Side-chain swaps in a nanobody against a nucleoside diphosphate kinase regulator

The starting design is a nanobody that sits against a mostly helical face of the nucleoside diphosphate kinase regulator from Sphingomonadales, using all three CDR loops and some framework. Structures and outcomes here are model predictions, and experiments might show different effects on binding. Residues are numbered sequentially along each chain, not by an antibody scheme.

Target: MPSATQKAATRKPVIHISESDYDRIADLALRMERNSPDLAQQVLSEIDRARVHPDAKLPGNVVRIGSEVEFLDESSDTRRRVRLVMPFKADIAAGRISVMTSVGAGLIGLSEGQEINWPCPDGRPRVLRILAVVQSPEDEAAA

Starting design: QVQLQESGGGLVQPGGSLRLSCAASGTIANLKVLGWYRQAPGKERELVASILSSGRITYAESVEGRFTISRDNVKNTLYLQMNSLKPEDTAMYYCRDIGSNSWGQGTQVTVSS

Predicted starting complex, target first:
């Protein structure tokens, strides 16, 4: 079985998650475990190592479901912006990525200044650094 | 780091009941997601039921209405009450701390006509 501890390259050991995000993400991962076992294991491993906070006490610069995240791709010196969403709201053309993707799972609980390995089709490493995390009220009607 | 020990398996007739227990010891302060899995001979292991620290419970469709997962935080024990057992429920049953990916050794449940 693959190692459960794959995290951003250099500095930030602990990730943070709200109680509500923990419950929603764990439930999604468990439901998908049969059909997508590697992704489910990745997601469950990430949230297991997280420090769980009451929703109101999660630090504001931490990525949560609904967050808009701006990255710097240091290899090309380009910026990109995505919003982390529940699977049914995903739309790559609109910049919304599902929490139940390799990239989305890797974003959970990260904060400004931390890095993420962005997967490429052939597995080549690509490191993106989080420049900004903007919180917005989650669209409760679409939850 | 957490140790899990299942018990309560055995031989039972169709329609019967069993209660499985899973005692946790060791470093147990962060048992956030617990679950029961089962594996029949020649089949892949499958999730039977899970319980989150929030109390949220999920069951496999094949057991919903017949099985009940619960936990006792004083005894640090996870339970699976299995009612209306069918031959198809025959499997090795495993307790798992899903967060740490820790498994017990399993307990055999055999439902024979």
């Amino acid at each position: 079985m693959p190692s459960a501890t794959q995290k951003a390259a250099t500095r930030k050991p602990v990730i943070h998650i709200s109680e509500s995000d923990y419950d929603r993400i764990a439930d999604l991962a468990l439901r998908m475990e049969r059909n997508s076992p590697d992704l489910a294991q990745q997601v469950l491993s990430e949230i297991d190592r997280a420090r769980v906070h009451p929703d109101a006490k999660l630090p504001g610069n931490v990525v949560r479901i609904g967050s808009e995240v701006e990255f710097l791709d240091e290899s090309s010196d380009t910026r990109r912006r995505v919003r982390l969403v529940m699977p049914f709201k995903a739309d790559i053309a609109a910049g919304r990525i599902s929490v139940m993707t390799s990239v989305g799972a890797g974003l959970i609980g990260l904060s400004e200044g931390q890095e993420i390995n962005w997967p490429c089709p052939d597995g080549r490493p690509r490191v993106l650094r989080i420049l900004a995390v903007v919180q917005s009220p989650e669209d409760e009607a679409a939850a | 780091q957490v140790q899990l020990q299942e018990s309560g398996g055995g031989l039972v007739q169709p329609g019967g009941s069993l209660r499985l227990s899973c005692a946790a010891s060791g470093t147990i302060a962060n048992l956030k997601v617990l679950g029961w899995y089962r594996q029949a001979p020649g089949k892949e292991r499958e999730l039977v039921a899970s319980i989150l620290s929030s109390g949220r419970i999920t069951y496999a469709e094949s057991v919903e209405g017949r099985f009940t997962i619960s936990r006792d935080n004083v005894k640090n024990t996870l339970y699976l009450q299995m009612n209306s057992l069918k031959p198809e429920d025959t499997a090795m049953y495993y307790c798992r701390d899903i967060g740490s990916n820790s498994w017990g050794q399993g307990t055999q449940v055999t439902v024979s006509s």

In CDR1, K32 and V33 rest against target Y22. In CDR2, L52 lies on target D23 and A26, S54 hydrogen-bonds to D23, and R56 forms a salt bridge with D27. Framework Y37 and CDR3 R96 engage target E33, while I98 covers target L30 and L44. Every swap is in the binder, and each mutant is compared with the parent sequence, meaning the best design so far.

The first mutant, S50L, replaces a CDR2 serine that only grazes target L30. The modelled interface deteriorates sharply, and no reliable pose emerges. Leucine could in principle pair well with L30, but there may be too little room for it.

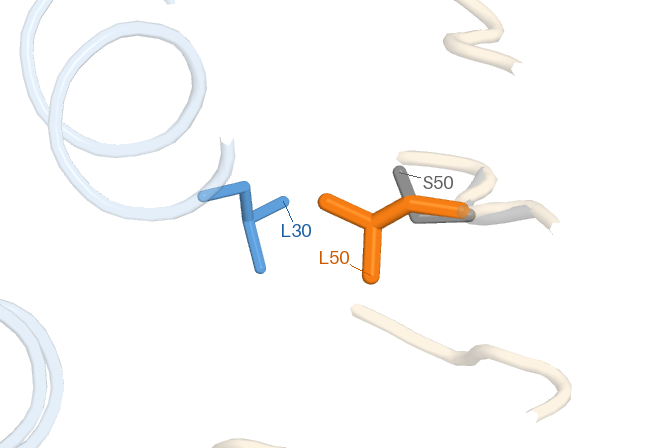
S50L overlaid on the earlier design's pose near target L30, with the old side chain gray, the new one orange and target residues blue. Here and below, any dashes link polar atoms that lie close in one sampled model; a bond that most other predictions lack is treated as absent in the text.

S50R changes the same serine, together with R96G, which removes the CDR3 arginine paired with target E33. This mutant ranks far worse and has no dependable pose. Crowding at position 50 and the missing salt bridge are both plausible causes.

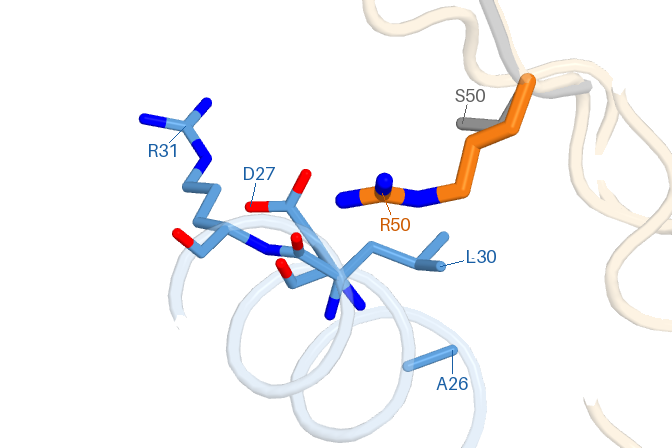
S50R overlaid on the earlier design's pose, with target A26, D27, L30 and R31.

S50R is next combined with L52I, at the leucine lying on target D23 and A26. The pair is expected to hurt badly, and the binder cannot be placed with confidence. Every mutant that enlarges S50 fares poorly, suggesting a tight space, although the isoleucine may contribute here.

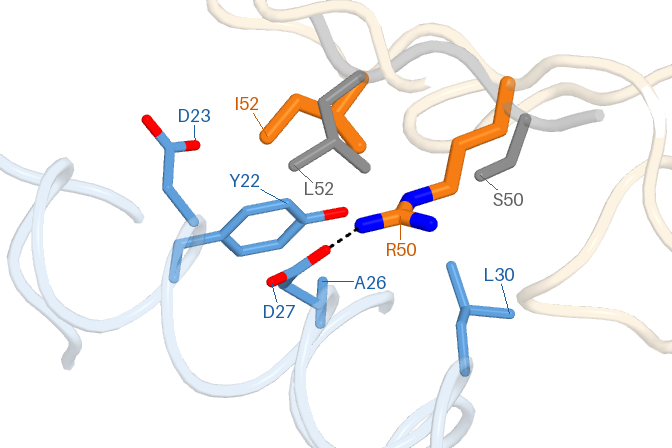
L52I and S50R beside target Y22, D23, A26, D27 and L30.

L52Y alone puts an aromatic ring in place of that leucine over target D23 and A26. The modelled interface improves, and this mutant becomes the parent sequence. Y52 keeps both contacts and adds a hydrogen bond to the target's D27 backbone, while binder S54 now also rests against target E19. Tyrosine probably suits this partly polar helix surface by offering both a flat face and a hydroxyl.

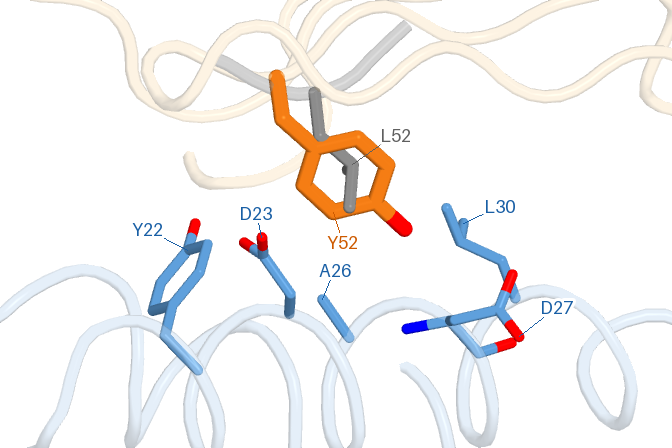
L52Y with target Y22, D23, A26, D27 and L30.

S54E and I98L together alter the serine touching target E19 and D23 and the isoleucine covering target L30 and L44. The mutant ranks much worse, with no trustworthy pose. A glutamate between acidic residues is likely to be repelled, but its effect cannot be separated from the change in shape at position 98.

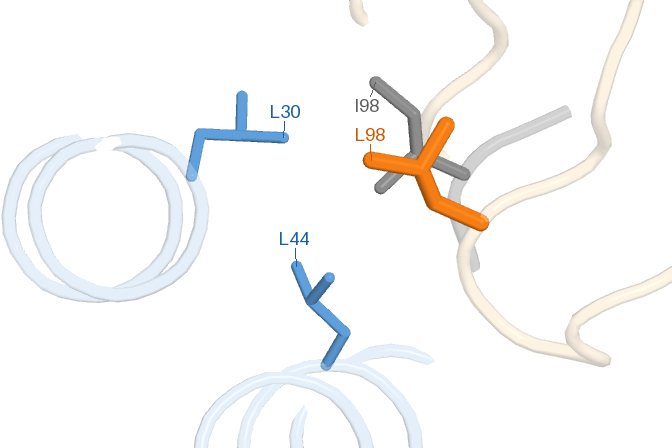
I98L beside target L30 and L44.

T58H replaces a CDR2 threonine at the fringe of target D27. It ranks worse than the parent sequence. The histidine is just as marginal a contact, and binder S54 loses its packing against target E19, so the ring seems to add nothing while perhaps nudging the loop.

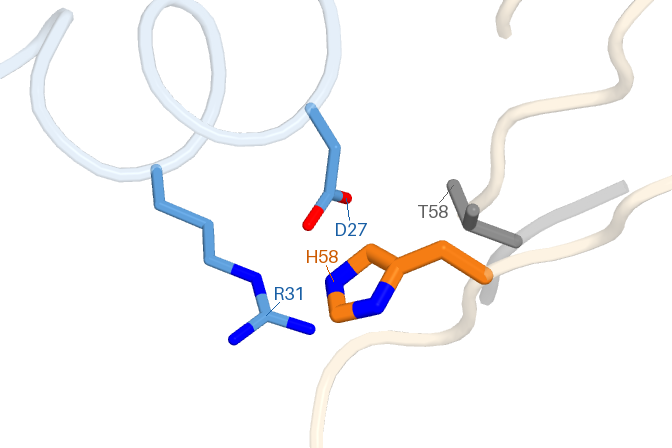
T58H near target D27 and R31.

In CDR3, G99D adds a side chain where glycine lightly brushes target Q41, S45 and D48. The modelled interface deteriorates severely, leaving the pose uncertain. Aspartate may be repelled by D48, or the loop may need the flexibility of glycine.

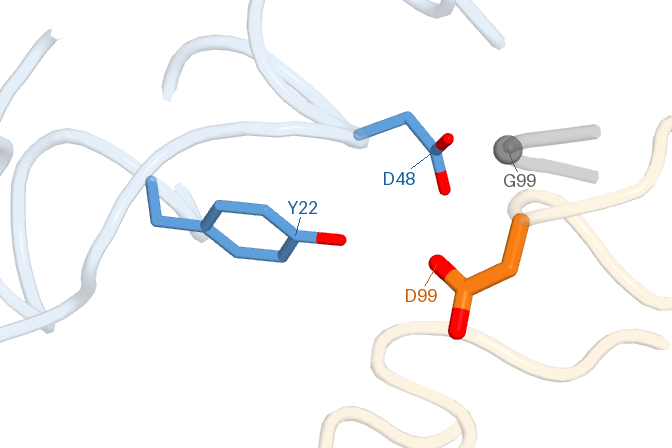
G99D with target Y22 and D48.

S53K changes a CDR2 serine that has no consistent contact with the target. The swap is expected to help and is carried into the parent sequence. The lysine has no consistent partner either, so contacts do not explain the gain, though a positive charge near this acidic face may be favorable.

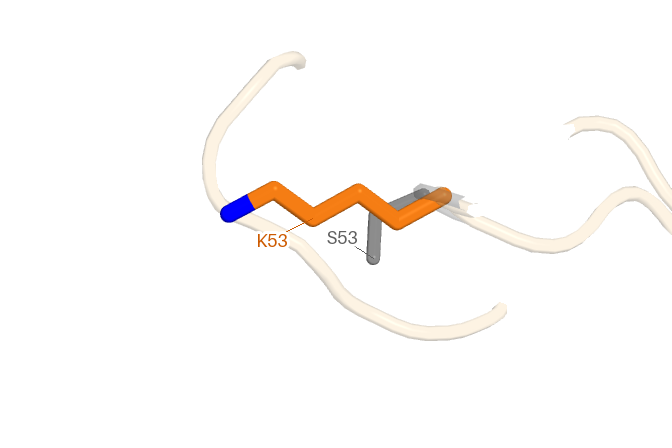
S53K, with no target residue close enough to be drawn.

The next mutant pairs S54A, at the serine hydrogen-bonded to target D23, with R56F, at the arginine that bridges to target D27 but also lies near the like-charged R31. It ranks far worse, and no convincing pose is found. Both swaps remove polar partners for the target's aspartates, and either could be responsible.

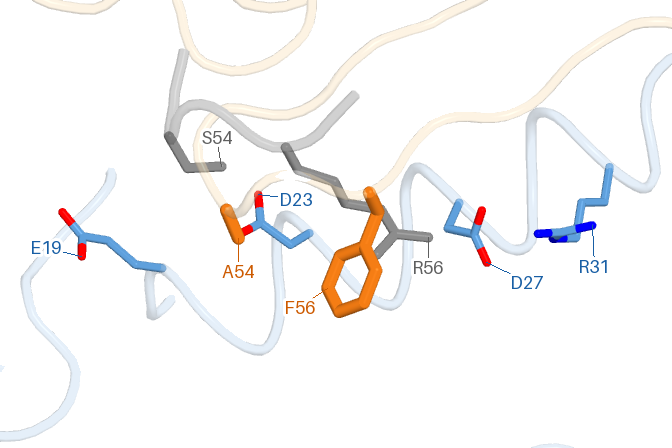
R56F and S54A with target E19, D23, D27 and R31.

I98F enlarges the residue covering target L30 and L44. The modelled interface deteriorates, even though F98 still reaches both leucines and its backbone gains a hydrogen bond to target Q41. The contacts give no clear reason; the patch may simply fit the shape of isoleucine better.

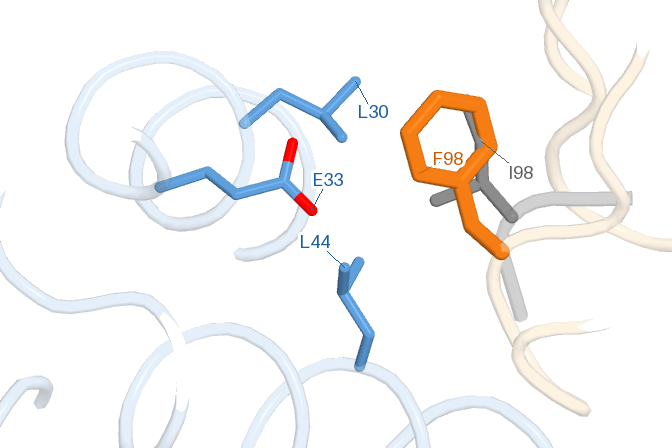
I98F beside target L30, E33 and L44.

Y52E replaces the tyrosine that now spans target Y22, D23 and A26 and bonds to the D27 backbone. This swap is expected to hurt greatly. The glutamate loses those contacts and sits close to the negative charge of D23, while binder L47 and S54 come away from target L30 and E19, respectively. Lost packing and charge repulsion probably act together.

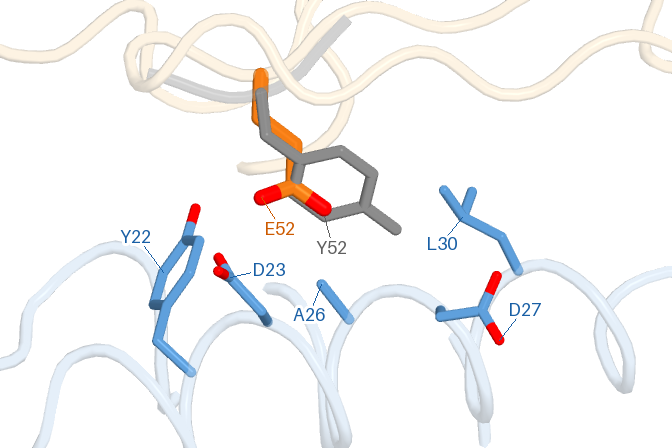
Y52E with target Y22, D23, A26, D27 and L30.

R96N shortens the arginine that forms a salt bridge with target E33 and, in this parent sequence, a hydrogen bond with Q41. The mutant ranks far worse and yields no reliable pose. Asparagine is polar, but it presumably lacks the reach and charge to hold E33.

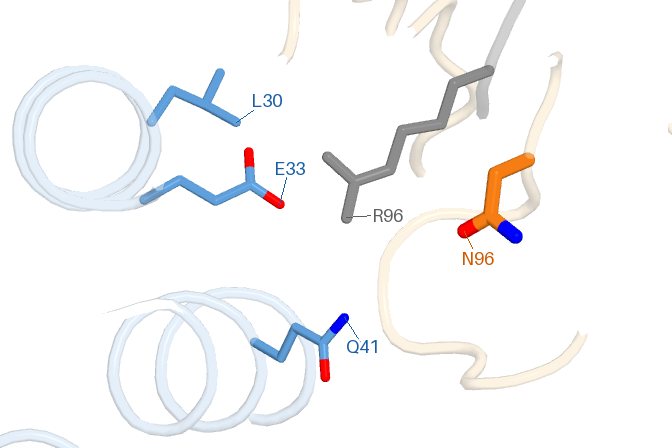
R96N near target L30, E33 and Q41.

R96Y puts a larger neutral residue in place of the same partner for target E33 and Q41. Again the modelled interface deteriorates sharply, with the placement unresolved. Size and a hydroxyl apparently do not make up for the positive charge.

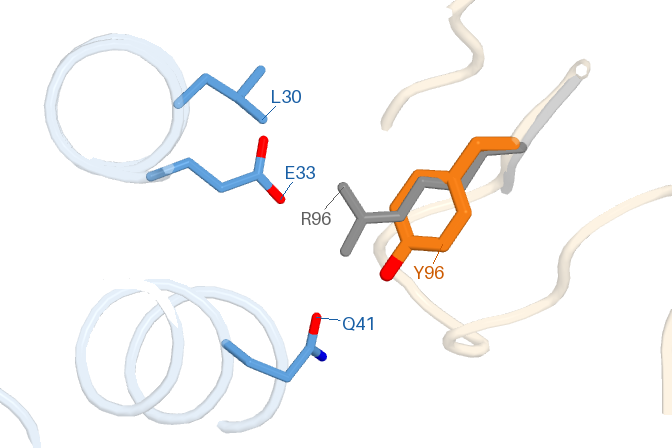
R96Y overlaid on the earlier design's pose, with target L30, E33 and Q41.

V33N replaces the CDR1 valine resting on target Y22, and S54Y replaces the serine touching target E19 and D23. The mutant ranks better, and both swaps enter the parent sequence. N33 keeps the packing on Y22 and adds a hydrogen bond to it. Y54 spreads over target E19, Y22, D23 and V52, bonding to D23 through its own backbone. Binder K32 gives up its earlier contacts for a salt bridge with target D48, and binder Y52 now both packs against and bonds to target D27. Broader coverage and new polar pairings probably explain the gain, but neither swap can be credited alone.

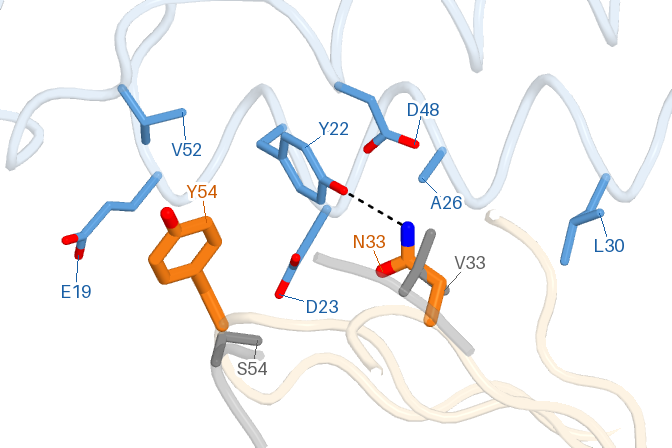
S54Y and V33N with target E19, Y22, D23, D48 and V52 among the residues drawn.

G55Y alters a CDR2 glycine whose backbone bonds to target D23, and it comes with I98F over target L30 and L44. The combination is expected to hurt severely and gives no settled pose. I98F alone was less damaging in an earlier parent sequence, which hints that the CDR2 turn depends on glycine.

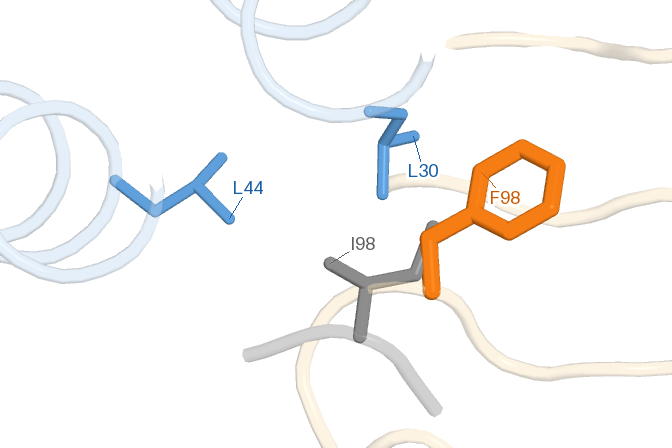
I98F next to target L30 and L44.

K32R exchanges the lysine paired with target D48 for another basic residue. The mutant ranks far worse. R32 lies against target Y22 and D48 and bonds to the backbone of D48 and A50, but the salt bridge disappears, as does the packing of binder Y52 on target L30. The geometry of the charged group seems to matter as well as its sign.

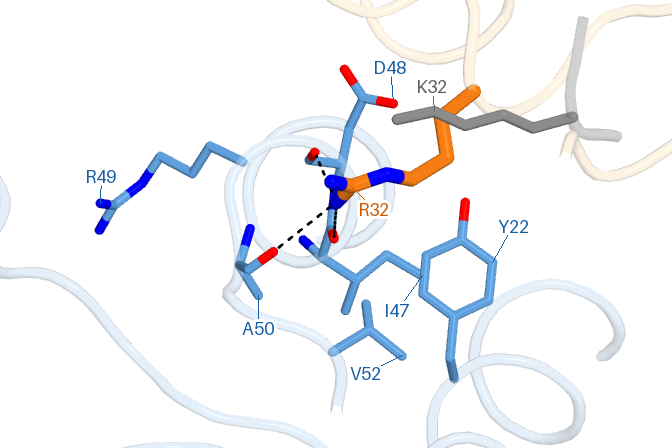
K32R among target Y22, I47, D48, R49, A50 and V52.

Y52R replaces the tyrosine that by now covers target D23, A26, D27 and L30 and bonds to D27. The modelled interface deteriorates. R52 forms salt bridges with D23 and D27 and touches Y22, but it leaves A26 and L30. Hydrogen bonds from binder N33 to target Y22 and from the K53 backbone to D23 vanish, as does the salt bridge from K32 to target D48. Matching charge does less harm than glutamate did, yet apparently cannot replace the ring's fit.

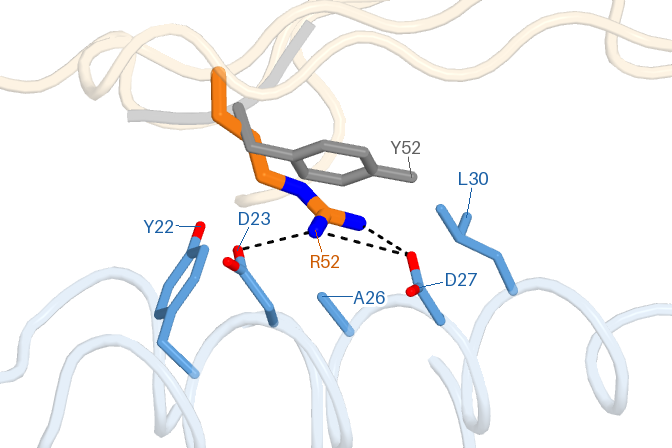
Y52R with the old binder overlaid on the new pose, beside target Y22, D23, A26, D27 and L30.

R96F and I98Y place aromatic rings at the partner of target E33 and at the residue covering target L30 and L44. This mutant ranks worse. F96 finds no lasting contact, Y98 keeps only L30, and binder T58 loses its packing on target D27. Either swap could account for the decline. A pose survives, however, so R96 appears valuable rather than indispensable.

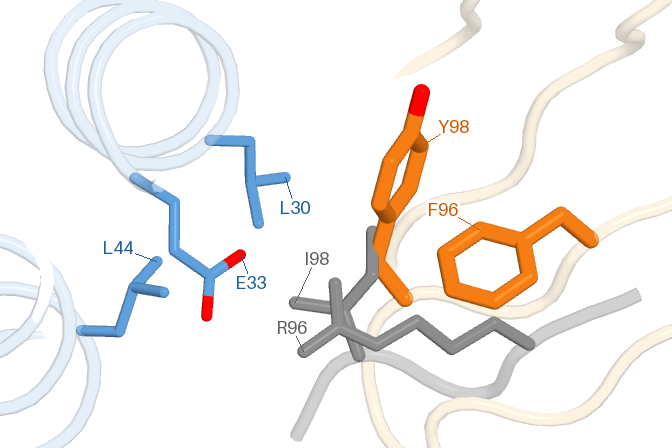
I98Y and R96F with target L30, E33 and L44.

The best design overall carries V33N, L52Y, S53K and S54Y. It ranks far better than the starting design, and its interface is predicted with confidence.

Final design: QVQLQESGGGLVQPGGSLRLSCAASGTIANLKNLGWYRQAPGKERELVASIYKYGRITYAESVEGRFTISRDNVKNTLYLQMNSLKPEDTAMYYCRDIGSNSWGQGTQVTVSS

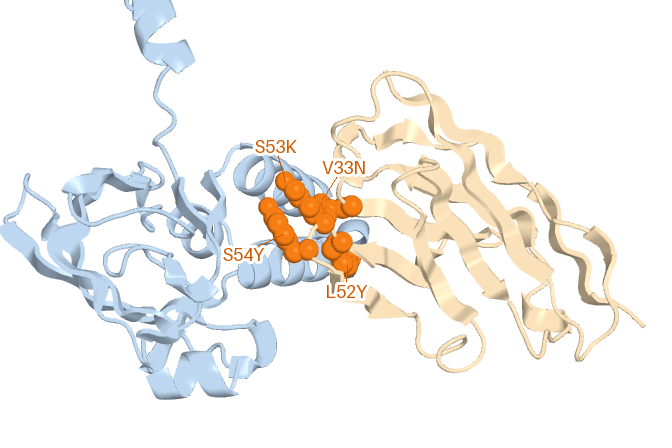
The whole final complex, with the target pale blue, the binder pale orange and side chains that differ from the start as orange spheres.

The predictions favor a binder that covers the target helix from E19 to L30 with broad, partly polar side chains and meets the surrounding acids with positive charges. Tyrosine is preferred at binder position 52, and Y54 with N33 works as a pair around target Y22. Binder K32, R56 and R96 supply salt bridges to target D48, D27 and E33, respectively, and lysine is favored over serine at position 53 for less certain reasons. The hydrophobic patch of target L30 and L44 is best served by the binder's I98. Small residues appear safest at binder positions 50, 55 and 99, as does threonine at 58. The predictions argue against acidic side chains facing the target's acids, aromatic rings at 96 or 98, and the seemingly conservative K32R swap.